Client: The target is a tail fiber assembly protein from Enterobacterales: MSVDYVGAIRDGFTAIKPLTSFDKWDGSKWVTDTEAQQAARIAEVTNQKTMLMAEATTMIAPLQDAKDGGYIDEEDIPVLTAWQKYRYALTKVDAAKPVWPERPA

The starting minibinder is: SEKMKKWLIKIIFMNLAIFVKKAGDKEVEKLAKSVKNMVEEGKSAKEIRKEAEKLKDYVLKVLKGDKKAEQYVKYFKIALERFFELQ

Consultant: Every structure and binding outcome here is a computed prediction, not a measurement.

Client: What does E85R, in the binder's fourth helix, do?

Consultant: It gives a predicted loss, so the starting design remains the incumbent. Binder Glu85 has no lasting contact with the target, yet with arginine there the binder cannot be placed reliably. The contacts don't explain why.

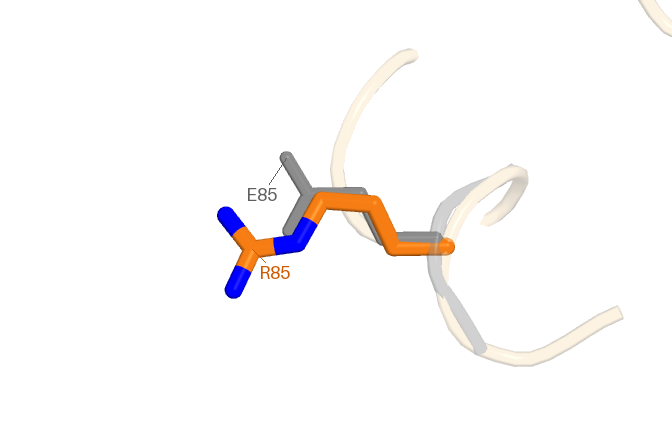
E85R is overlaid on the earlier pose, with the old side chain gray and the new one orange; target residues, blue in close-ups, are too distant to appear. Only one of the repeated predictions is pictured each time, with dashes for its possible hydrogen bonds; some don't hold up in repeat predictions, and the text doesn't count them.

Client: What about M4H/M14W/Y75F?

Consultant: A predicted loss, and the incumbent stays. Binder Met4 rests against target Met59 and Trp83, binder Met14 against target Pro62 and Leu63, and binder Tyr75 against target Thr57, Thr58 and Ala61. The variant has no dependable docking. Added polarity, extra bulk or the missing hydroxyl could each be responsible.

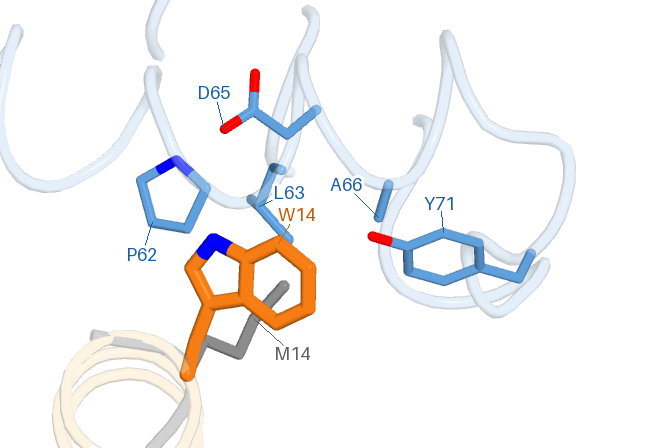
M14W is shown with target Pro62, Leu63, Asp65, Ala66 and Tyr71.

Client: And E40K, in the second helix?

Consultant: That brings a large predicted gain and becomes the incumbent. Neither glutamate nor lysine at binder position 40 keeps contact with the target, although binder Ile11 now reaches target Thr58. A more positive binder may suit this acidic site, but charge alone cannot be the rule, since E85R makes the same reversal and loses.

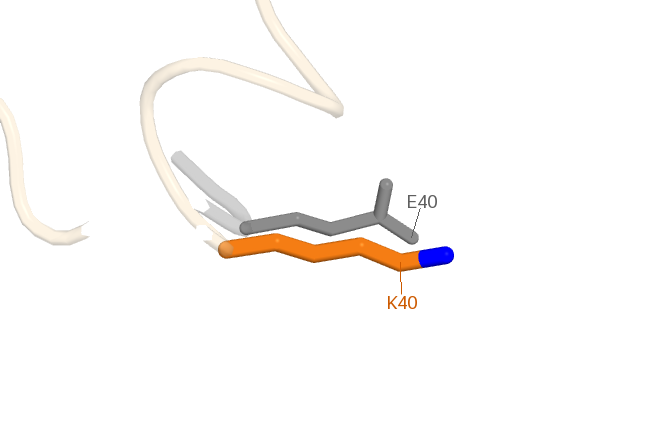
E40K is shown with no target residue near enough to draw.

Client: How does R82K, in the fourth helix, fare?

Consultant: The predicted loss is large, and the replacement is dropped. Binder Arg82 forms a salt bridge with target Glu55 while lying near the like charge of target Arg103. Lysine keeps the charge but yields no reliable complex, which suggests that a positive charge here is not sufficient.

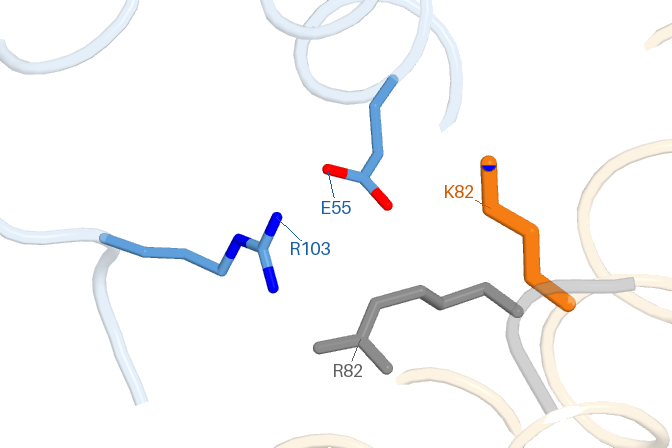
R82K is shown with target Glu55 and Arg103.

Client: What happens with I78V, a turn away?

Consultant: It causes a large predicted loss, so isoleucine stays. Binder Ile78 lies against target Ala54 and Thr58, and with valine the binder's placement becomes uncertain. Valine is one carbon smaller and may fall short of that helix surface.

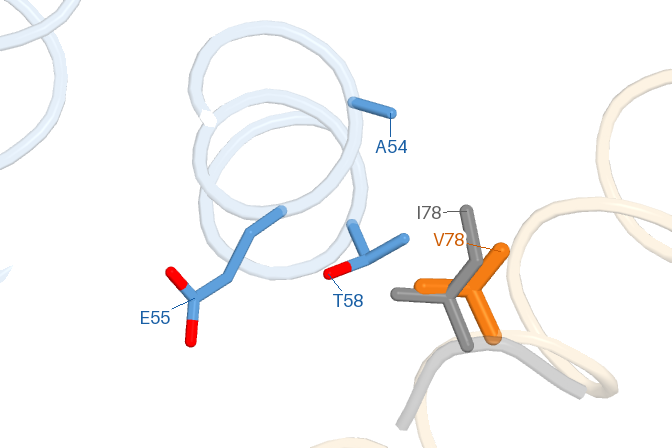
I78V is shown with target Ala54, Glu55 and Thr58.

Client: And R82L?

Consultant: The incumbent holds, as this is a large predicted loss. Leucine cannot make binder Arg82's salt bridge to target Glu55, and no trustworthy arrangement emerges. In this background, relieving any repulsion from target Arg103 apparently fails to compensate.

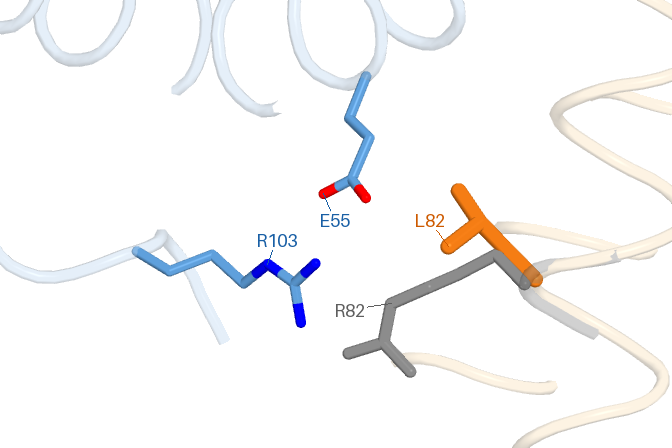
R82L is shown with target Glu55 and Arg103.

Client: What does N15Y do in the first helix?

Consultant: It produces a large predicted gain and joins E40K in the incumbent. Binder Asn15 only grazes target Pro62, whereas tyrosine lies against target Thr58 and Pro62 and hydrogen-bonds to the Thr58 backbone. The ring plausibly covers surface that asparagine leaves open.

Other contacts adjust too. Binder Ile18 meets target Pro62, and binder Lys68 forms a salt bridge with target Asp65. Binder Tyr72 settles against that aspartate, giving up target Pro62 and a hydrogen bond to the target's Ala61 backbone, while binder Ile11 leaves target Thr58.

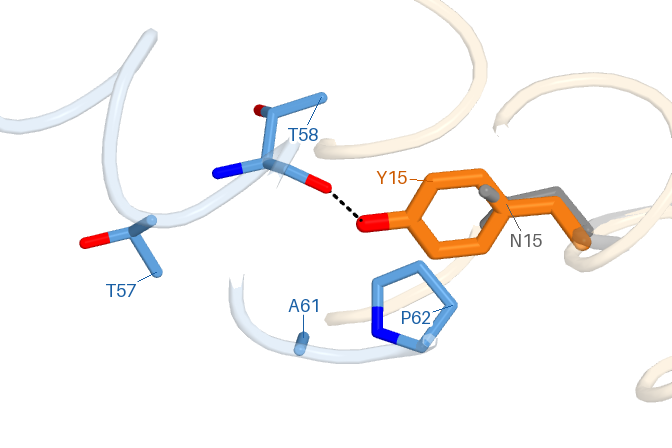
N15Y is shown with target Thr57, Thr58, Ala61 and Pro62.

Client: How about M4L/Y75N/R82E?

Consultant: A large predicted loss, and none is kept. Binder Met4 touches target Met59, Trp83 and Ala105, but Leu4 holds no contact. Binder Glu82 loses arginine's bridge to target Glu55, and binder Asn75 trades tyrosine's packing for a hydrogen bond to target Asp65. The whole binder shifts: its Tyr15 reaches target Asp65, and its Trp7 leaves target Val79, Trp83 and Pro104 for Leu63. The new hydrogen bonds seem a poor exchange for the lost packing, though no single replacement can be blamed.

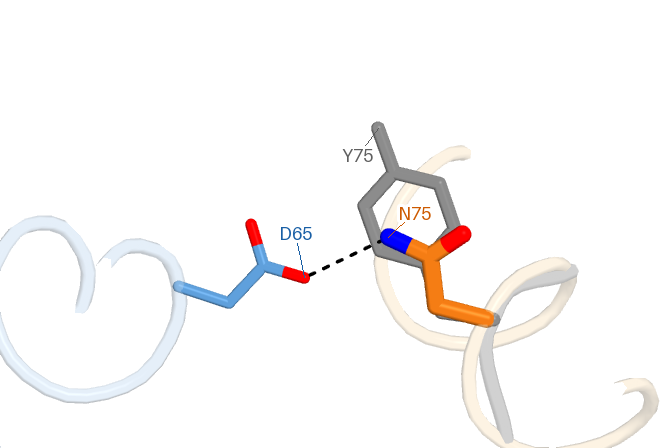
Y75N is shown with target Asp65, with the old binder overlaid on the new pose.

Client: And S1F/Y75N/I78Y?

Consultant: This variant is set aside with a large predicted loss. Binder Ser1, in the terminal loop, brushes target Ala105, while Phe1 finds no steady partner. Binder Asn75 keeps target Thr58 but loses Thr57 and Ala61, and binder Tyr78 adds target Glu55 to Thr58. Binder Met4 and Trp7 both leave target Met59, and Trp7 also exchanges target Trp83 for Asp76. Poorer hydrophobic packing is a likely cause, but the replacements' effects cannot be separated.

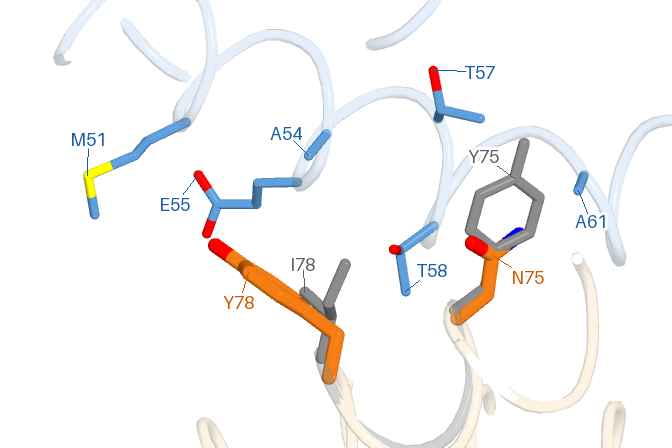
Y75N and I78Y are shown with target Met51, Ala54, Glu55, Thr57, Thr58 and Ala61.

Client: What comes of W7L/K56R/R82L?

Consultant: A predicted gain, and all three enter the incumbent. Binder Leu7 keeps tryptophan's contacts with target Met59, Val79 and Trp83 while releasing Pro104 and Ala105. Binder position 56, in the third helix, has no steady contact before or after. Binder Leu82 lies against target Glu55 in place of the salt bridge, removing the like charge near target Arg103, and binder Ile78 now touches Glu55 too.

R82L alone loses heavily in the earlier background, so its effect appears to depend on the surrounding sequence. Which replacement supplies the gain is unresolved.

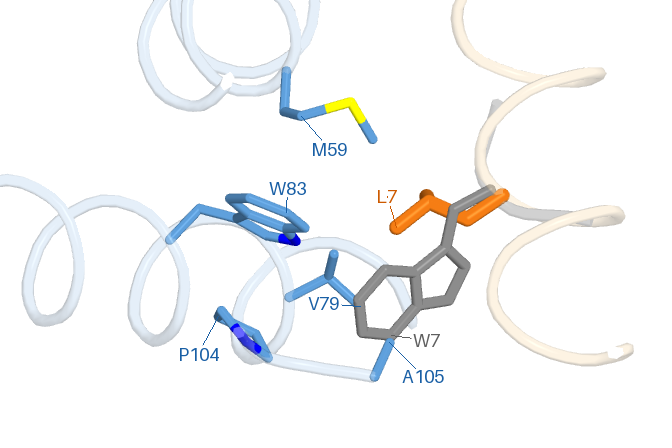
W7L is shown with target Met59, Val79, Trp83, Pro104 and Ala105.

Client: What about K10L, in the first helix?

Consultant: Lysine stays, because the predicted loss is large. Binder Lys10 forms salt bridges with target Asp73, Glu75 and Asp76, and also rests against Asp76. The leucine variant has no convincing docking, probably because a nonpolar side chain offers these carboxylates no partner.

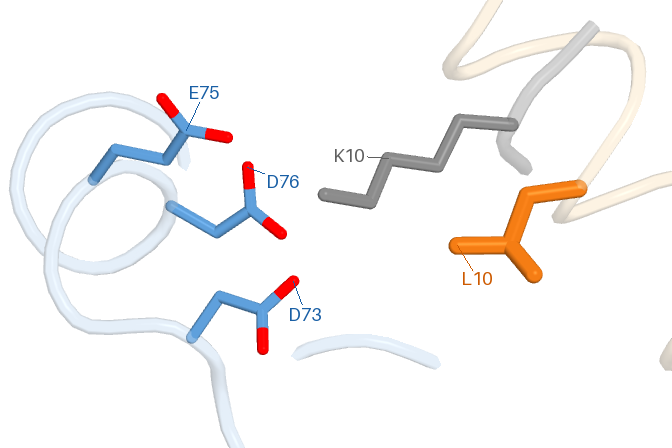
K10L is shown with target Asp73, Glu75 and Asp76.

Client: And K10H at the same position?

Consultant: Predicted binding is about level, so the incumbent keeps lysine. Binder His10 gives up the salt bridges but stays against target Asp76 and hydrogen-bonds to it. Taken with leucine's result, this suggests the acidic patch needs a polar partner, though not necessarily a full positive charge.

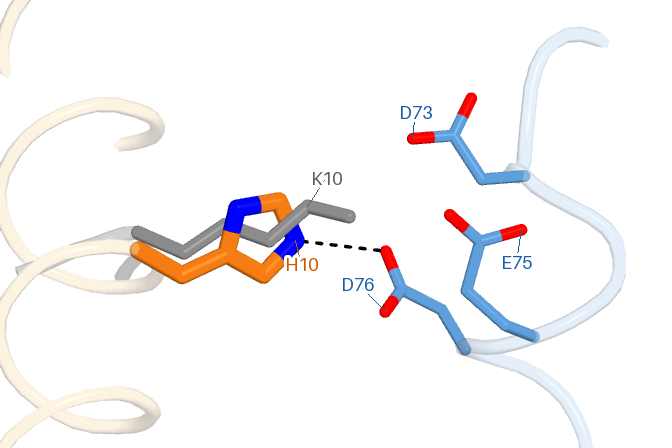
K10H is shown with target Asp73, Glu75 and Asp76.

Client: How does K3F/K10E/Y15L do?

Consultant: It suffers a large predicted loss and is discarded. In the incumbent, binder Lys3 touches target Ala105, binder Lys10 pairs with the acidic patch, and binder Tyr15 bonds to the target's Thr58 backbone. The variant cannot be positioned with confidence. Glutamate probably repels the patch and leucine cannot make tyrosine's hydrogen bond, but each replacement's share is unknown.

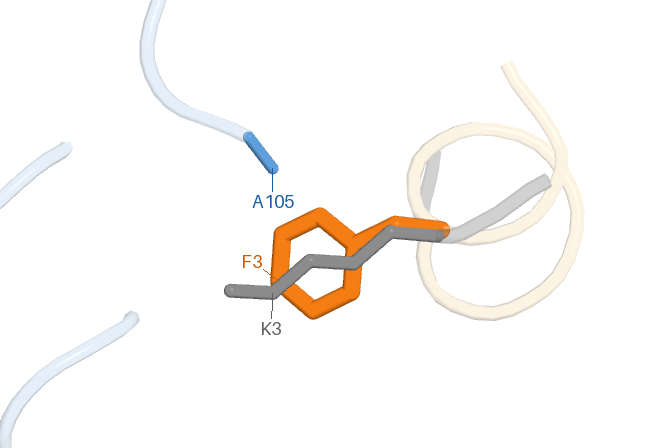
K3F is shown with target Ala105, with the variant overlaid on the earlier pose.

Client: What does L82I change?

Consultant: Essentially nothing in predicted binding, and leucine is retained. Binder Ile82 lies against target Glu55 just as Leu82 does, so this contact seems indifferent to where the side chain branches.

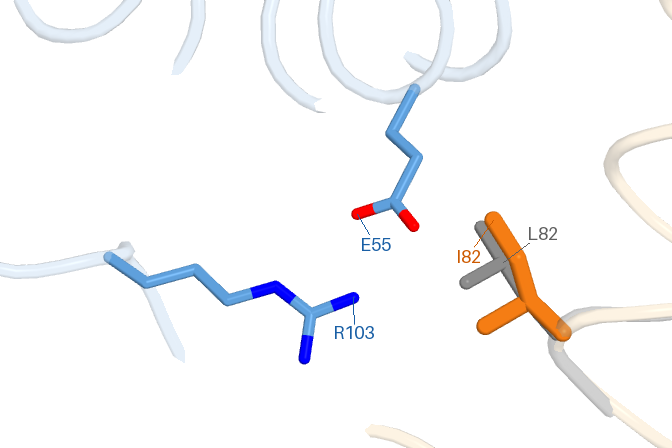
L82I is shown with target Glu55 and Arg103.

Client: And K68Q, in the fourth helix?

Consultant: The prediction is roughly unchanged, so the incumbent stands. Binder Lys68's salt bridge with target Asp65 dwindles to a glancing contact with glutamine. The bridge appears dispensable, perhaps because binder Tyr72 also engages that aspartate.

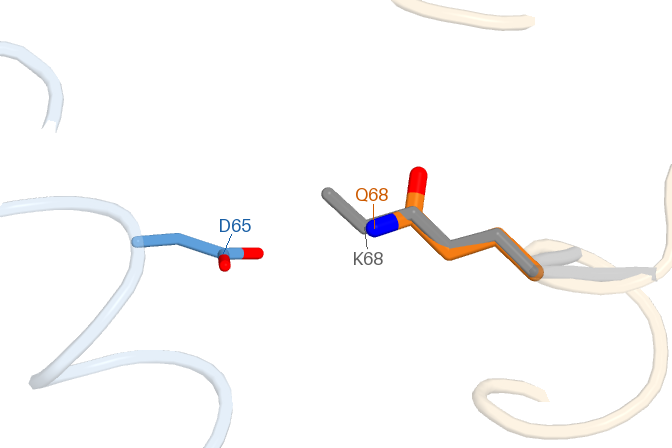
K68Q is shown with target Asp65.

Client: What about Y75K?

Consultant: A large predicted loss follows, and tyrosine stays. Binder Lys75 still reaches target Thr58 and Ala61 but loses Thr57. Binder Met4 also parts from target Met59, and binder Tyr72 from target Ala61. The broad ring may seat the helix in a way that a slender, flexible chain cannot.

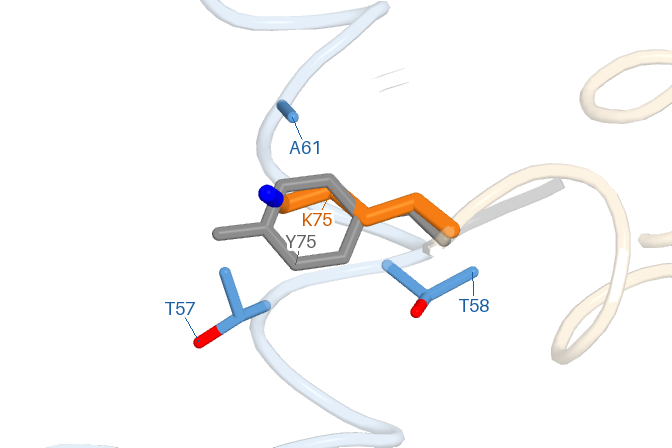
Y75K is shown with target Thr57, Thr58 and Ala61.

Client: How does L82T compare?

Consultant: It comes out about even in predicted binding and is not adopted. Where binder Leu82 rests against target Glu55, threonine only skims target Glu55 and Arg103, and binder Ile78 loses its Glu55 contact. Packing at this edge seems to matter little in this background.

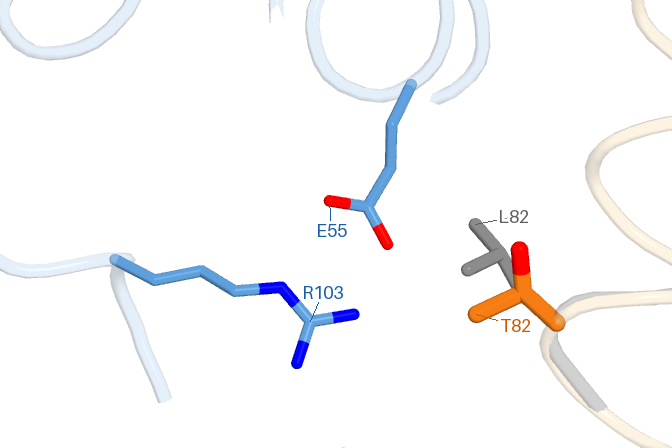
L82T is shown with target Glu55 and Arg103.

Client: And A79D, in the same helix?

Consultant: That is a large predicted loss, leaving the incumbent in place. Binder Ala79 lightly touches target Thr58, and aspartate there gives no reliable complex. A larger, charged group may be hard to fit so close to the target surface, especially near target Glu55.

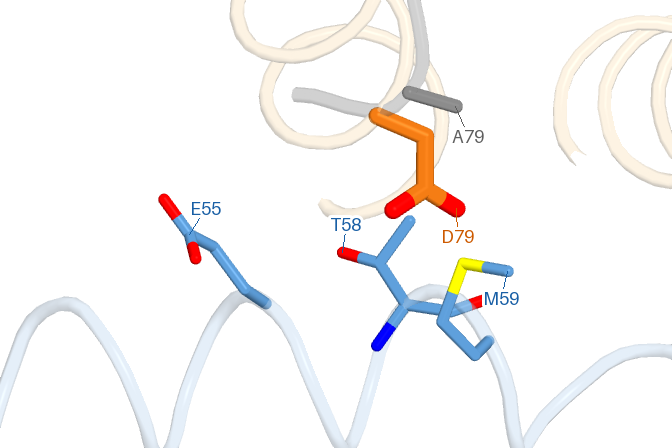
A79D is shown with target Glu55, Thr58 and Met59, with the variant overlaid on the earlier pose.

Client: Which design is best overall?

Consultant: The one carrying W7L/N15Y/E40K/K56R/R82L, a large predicted gain over the start with a confidently modelled interface. Its sequence is: SEKMKKLLIKIIFMYLAIFVKKAGDKEVEKLAKSVKNMVKEGKSAKEIRKEAEKLRDYVLKVLKGDKKAEQYVKYFKIALELFFELQ

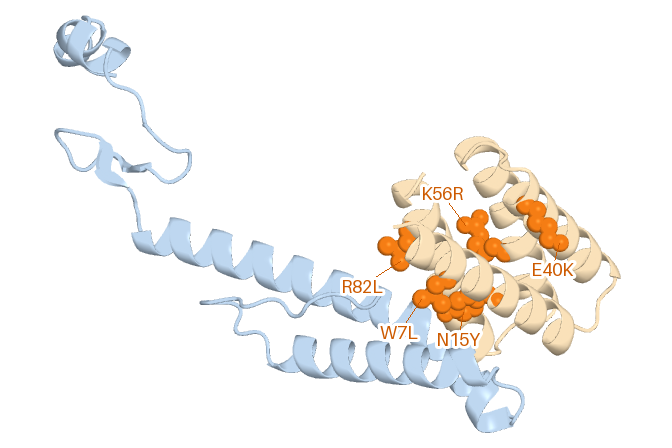
The final complex is shown with the target pale blue, the binder pale orange and the side chains that differ from the start as orange spheres.

Client: What does this target want from a binder?

Consultant: The predictions favor an interface carried by the first and fourth helices. On the first, binder Met4, Leu7, Leu8, Ile11, Met14 and Ile18 form a hydrophobic face over target Met59, Pro62, Leu63, Val79 and Trp83. Binder position 15 does well with tyrosine, which combines packing with a backbone hydrogen bond, and position 10 with lysine or histidine facing the target's acidic patch.

On the fourth helix, they favor binder Tyr75 and Ile78 around target Thr58, with alanine kept at binder position 79 and binder Tyr72 bonding to target Asp65. Binder position 68 accepts glutamine, and position 82 accepts leucine, isoleucine or threonine in the final background, though it is sensitive earlier. Binder Lys40 helps without steady contact.

They disfavor a nonpolar or, probably, acidic residue at binder position 10, losing the ring at 75, shortening 78 to valine, aspartate at 79 and, for unclear reasons, arginine at 85.